# Recognition of a PASTA domain by a minibinder

Target, a PASTA domain-containing protein from Mycobacteriaceae: MVVPTSAPTRSWTMPDLTGRNLQAAQDAIQALTNDEVFFTSSTDLTGRGRNQVLDRNWQVCTSTPAPGATFTKDTAINFGVVRVDTERCP

Starting design, a minibinder of 91 residues: GNNNSSFQKEVTFEADGEERVLRMQANDDKIRARVHRADESDSDAVLKMFVSTKDGVIIKAESNTPVPEEVRKAIEEFREEYLKAIEEAEQ

The site on the target includes an aromatic loop pair, F38 and F39, with Q30 and the acidic D35 nearby. It continues along the strand T40–T43 to a stretch carrying hydrophobic V53 and L54 and charged D55 and R56.

All structures and binding outcomes here are computed, and none comes from an assay. Each step mutates the binder, starting from the best design so far, and is judged against that design.

## The sheet and the target's aromatic loop

Step 1 is R23M+R32A. Both binder arginines lie against target F39, and R32 also contacts F38, hydrogen-bonds to Q30 and the F38 backbone, and forms a salt bridge with D35. The modelled interaction gets much weaker. M23 and A32 retain the aromatic contacts, so losing the polar network of R32 is a likely cause, although the mutations are not separated.

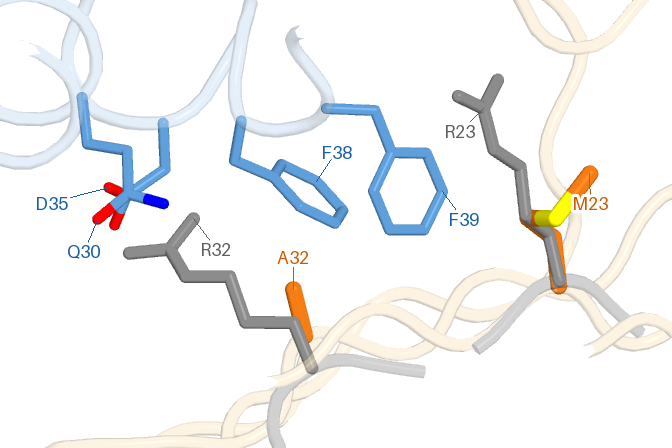
R23M+R32A, with old side chains in gray, new ones in orange, and target Q30, D35, F38 and F39 in blue. Dashes in these pictures mark polar contacts in a single prediction; the description keeps to bonds found in a majority of the models.

Step 2, Q25N, shortens a side chain that rests on target F39 and hydrogen-bonds to the T40 backbone. It is predicted to impair binding severely. N25 engages target Q30 and F38 instead, and the binder shifts, losing bonds to target S42. The amide probably needs glutamine's length to reach T40.

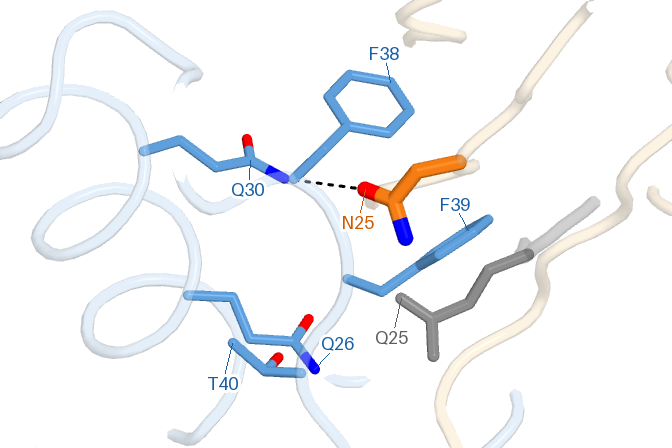
Q25N beside target Q30, F38, F39 and T40.

In step 3, S6N+R34W, the serine replaced bonds to target S42, while the arginine lies on target F38 and F39. The pair is predicted to be neutral and is not kept. N6 preserves the bonds and adds contact with target S41, and W34 covers the same rings. Each seems able to do its predecessor's job, though opposing effects could cancel.

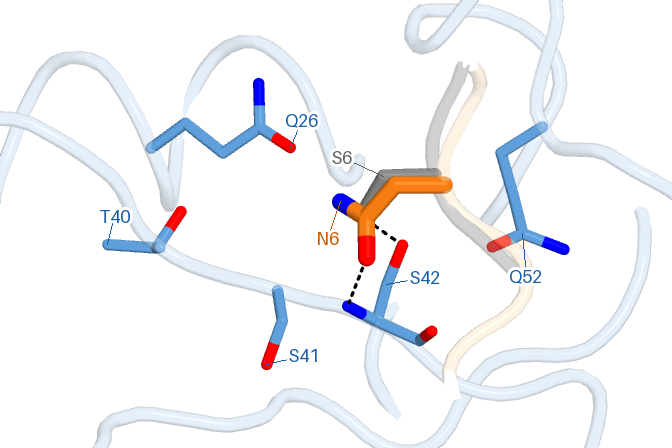
S6N near target S41, S42 and Q52.

Step 4, R32T+R34I, replaces both arginines over target F38 and F39, including the partner of Q30 and D35. The design scores far below the start. The branched side chains still meet the rings, but the polar bonds of position 32 vanish, as does the bond from binder Q25 to target T40. Packing alone appears insufficient here.

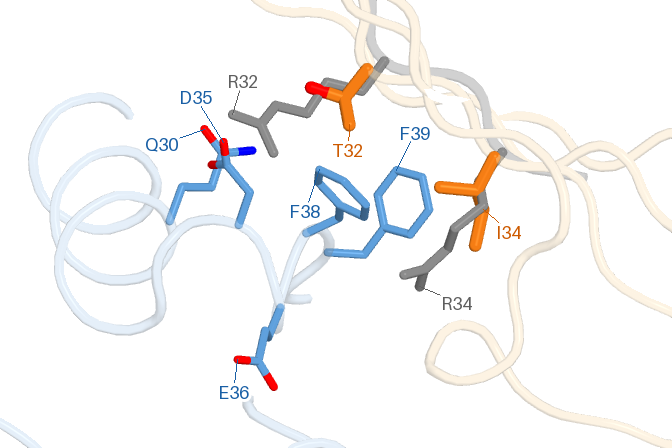
R32T+R34I facing target Q30, D35, F38 and F39.

Step 5, D42E, lengthens a binder loop residue that only grazes target F39. It is predicted to be beneficial and is carried forward. E42 has no lasting contact with the target, while binder Q25 gains a hydrogen bond to target Q26. The effect may be indirect, since the local contacts do not explain it.

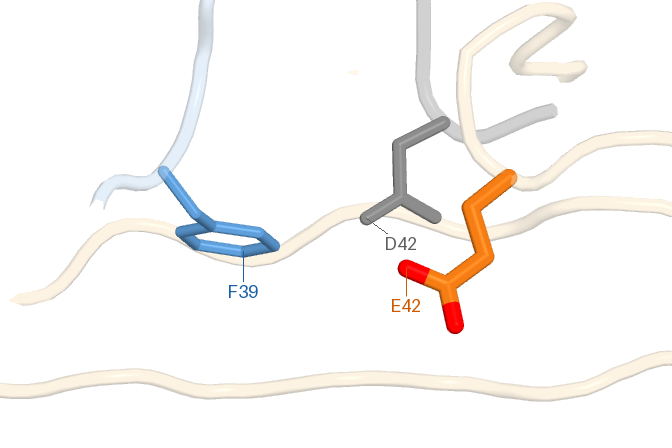
D42E with target F39.

Step 6, R32L+A33L, changes the arginine bonded to target Q30 and D35, along with a neighbor at the fringe of target F38 and F39. The modelled interaction gets weaker. L32 lies on the rings without polar bonds, and L33 remains peripheral. Extra hydrophobic bulk apparently cannot replace the guanidinium group, though L33 may carry its own cost.

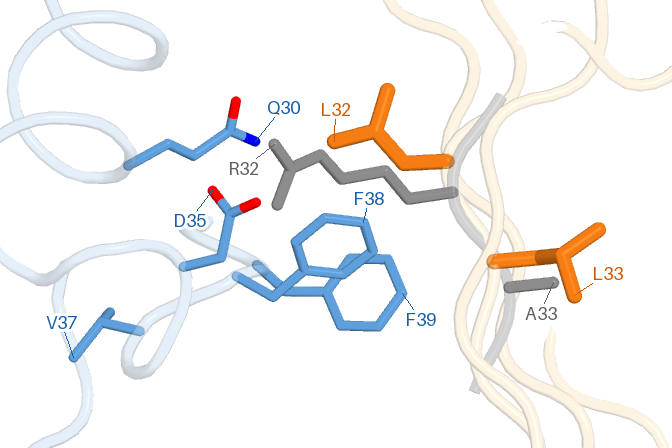
R32L+A33L near target Q30, D35, F38 and F39.

## The N-terminal loop and the neighboring sheet

Step 7 is S6R, at the serine that bonds to the side chain and backbone of target S42. It scores about level with the best design so far and is set aside. R6 lies along target S41 and S42, hydrogen-bonds to Q26 and forms a salt bridge with D55. The cost of ordering and desolvating a long, charged side chain may offset these gains.

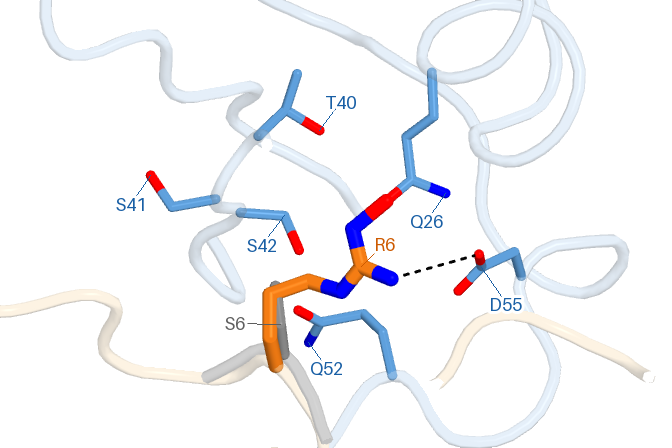
S6R among target Q26, S41, S42 and D55.

Step 8, S5F, alters a residue whose backbone pairs with those of target S42 and Q52, with further bonds to target D44 and R50. The mutation is predicted to be strongly deleterious. No reliable bound arrangement emerges, so its new contacts are unknown. A phenyl ring plausibly cannot fit where the backbones approach so closely.

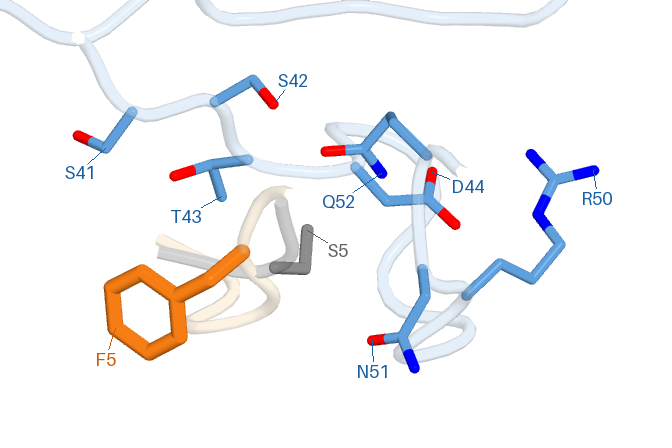
S5F with target S42, D44, R50 and Q52.

In step 9, R32Q alone changes the arginine that links target Q30, D35 and the F38 backbone. It is predicted to impair binding. Q32 keeps the Q30 bond and contact with F38, but loses the salt bridge, the backbone bond and contact with F39. This isolated change suggests that arginine's charge and reach matter beyond simple polarity.

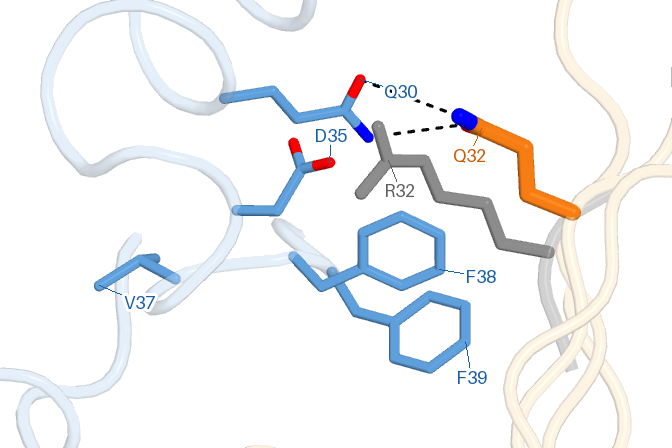
R32Q opposite target Q30, D35 and F38.

Step 10, K48F, replaces a lysine that lies on target F38 and bonds to the D35 backbone. Predicted binding is essentially unchanged, and the lysine stays. F48 hardly reaches F38 and cannot make the bond, which suggests that this position contributes little.

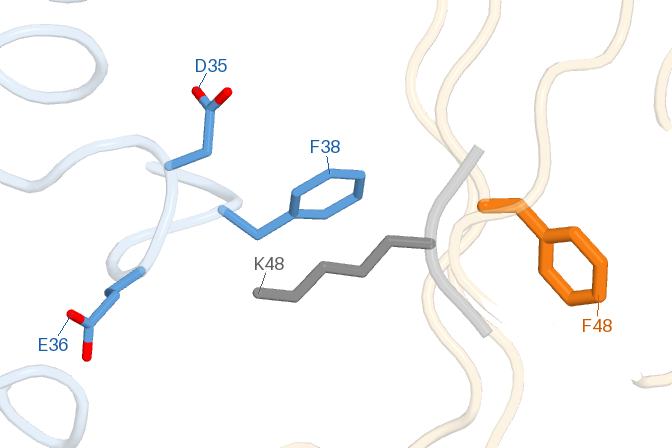
K48F near target D35, E36 and F38.

## The loops facing target D55 and R56, and the adjoining strands

Step 11 is F7L+D28Q. Binder F7 skims target N51–V53, while binder D28 bonds to the backbone of target D55 and R56 and forms a salt bridge with R56. The pair scores below the best design so far. Q28 keeps the backbone bonds without the salt bridge, L7 makes no persistent contact, and binder S5 loses its pairing with target S42. Either the lost charge or a loosened N-terminal loop could be responsible.

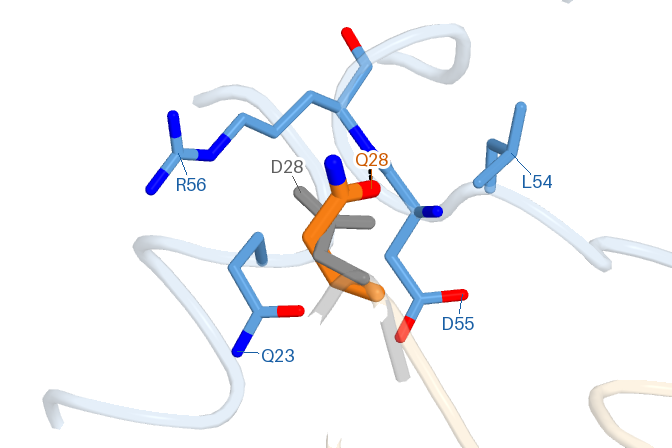
D28Q beside target Q23, D55 and R56.

Step 12, S6Q, returns to the serine bonded to target S42. The modelled interaction gets stronger, and Q6 joins E42 in the best design so far. The glutamine rests on target S41 and hydrogen-bonds to both S42 and D55. It may suit this gap because it reaches farther than serine or asparagine without arginine's bulk and charge.

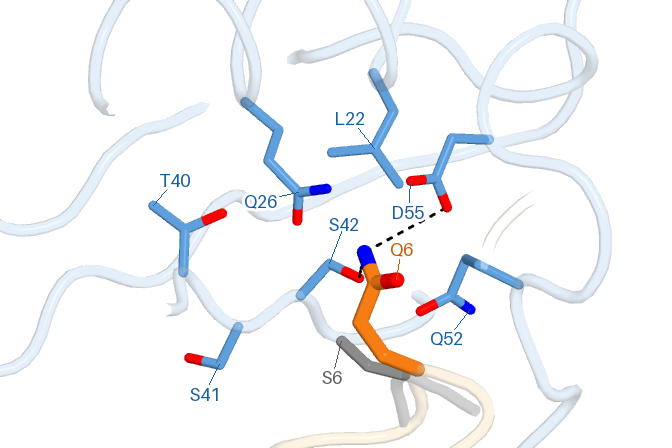
S6Q among target S41, S42 and D55.

Step 13, R32P, removes the arginine that ties the binder's third strand to target Q30, D35 and F38. It is predicted to impair binding greatly. P32 touches target F38 and F39 but makes no polar bonds to them or their neighbors. Lacking a backbone NH, proline may also disturb the sheet.

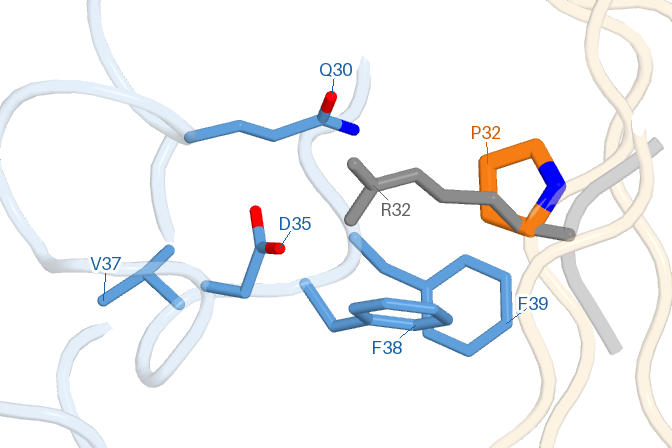
R32P facing target Q30, D35, F38 and F39.

Step 14 is D28L+M49R. The aspartate now contacts target L54 and pairs with R56, and the methionine only brushes target F38. The result scores far below the best design so far. L28 lies against target Q23 and R56, R49 is marginally near target N34 and D35, and the binder shifts, losing its backbone pairing with target S42. The missing salt bridge is again a suspect, but a new charge in the fourth strand could also be disruptive.

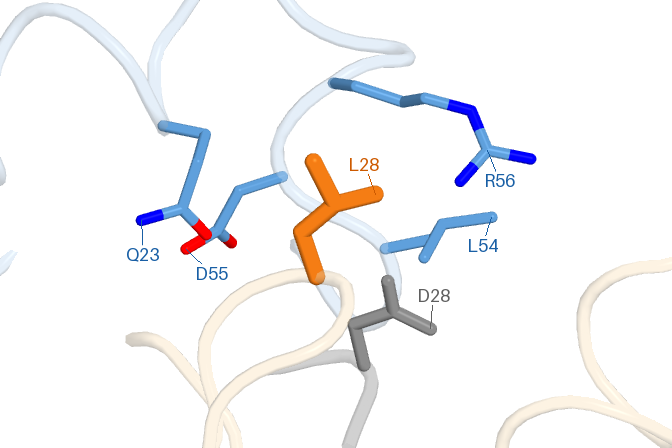
D28L with target Q23, L54 and R56.

## The helix, the loops and the second strand

Step 15, Y82W, enlarges a helix residue that sits on target V53 and hydrogen-bonds to its backbone. The change is predicted to be deleterious. W82 retains the bond but loses the packing, suggesting that the indole fits this spot less well than the phenol.

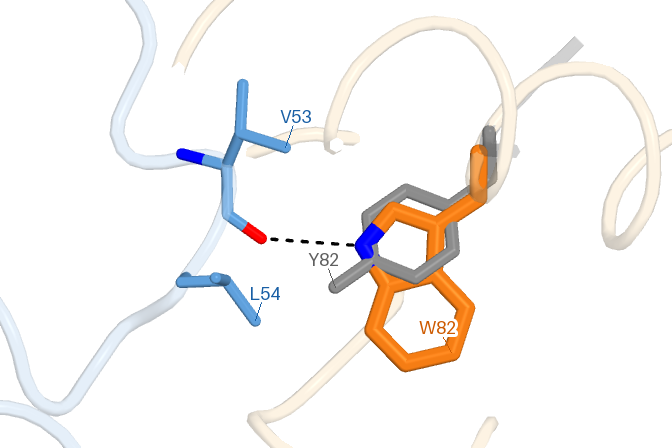
Y82W beside target V53 and L54.

Step 16, Q6S+E42G, changes the glutamine bridging target S42 and D55 and a glutamate with no stable target partner. The modelled interaction gets weaker. S6 bonds to target S42 and N51 but not D55, and binder D44 loses its salt bridge to target K73. Step 12 suggests that reverting position 6 contributes, while the share of E42G is unknown.

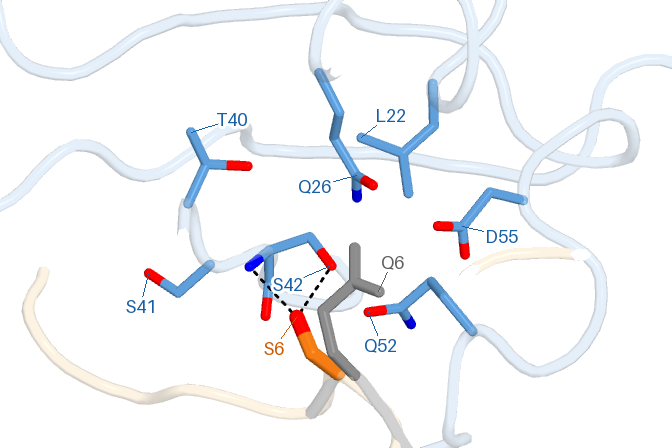
Q6S near target S41, S42 and D55.

Step 17 is S5G+N27F. Binder S5 pairs with the backbone of target S42 and Q52 and also bonds to R50 and N51, while binder N27 bonds to target Q23 and D55. The combination is predicted to improve binding and is kept. G5 preserves only the backbone pairing, F27 settles against target Q26 and F39, and binder D28 regains a bond to the target D55 backbone. Added aromatic packing and a more pliable loop are both plausible reasons, and neither mutation can be credited alone.

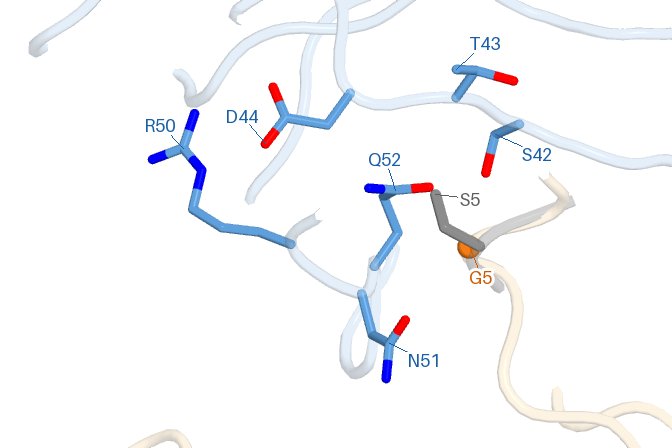
S5G with target S42, R50, N51 and Q52.

## The interface as a whole

The best design overall carries S5G+S6Q+N27F+D42E. It scores far above the start in predicted binding, and its interface is modelled with confidence.

Its sequence is: GNNNGQFQKEVTFEADGEERVLRMQAFDDKIRARVHRADESESDAVLKMFVSTKDGVIIKAESNTPVPEEVRKAIEEFREEYLKAIEEAEQ

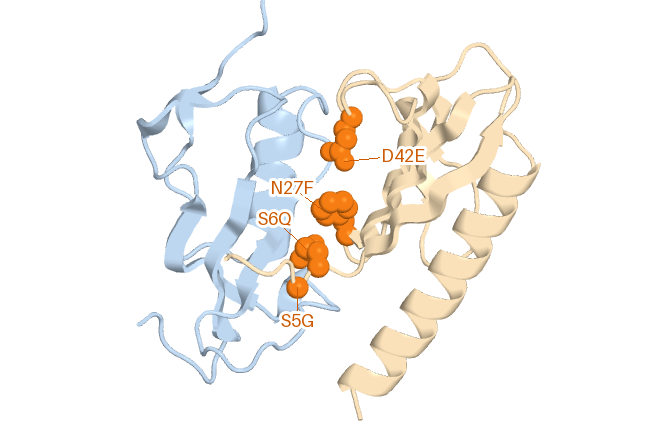
The final complex, with the target in pale blue, the binder in pale orange and side chains that differ from the start as orange spheres.

The predictions favor a binder that covers target F38 and F39 while satisfying the polar groups around them. Arginine at binder position 32 does both, and every design lacking it scores lower. Position 25 favors glutamine, long enough to reach the target T40 backbone, over asparagine. Phenylalanine at 27 extends the packing, although it is tested only together with G5.

Along the target's strand, the models favor a small residue at binder position 5 for backbone pairing, and glutamine at 6 to span target S42 and D55. They also support tyrosine at 82 against target V53 and, on the evidence of paired mutations, aspartate at 28 opposite target R56. Glutamate is preferred to aspartate at binder position 42 for no evident structural reason, while 34 and 48 appear tolerant.

The changes to avoid, by these predictions, are a bulky ring at 5, a shorter amide at 25, tryptophan at 82, and uncharged replacements at 28 or 32, even when they preserve the packing.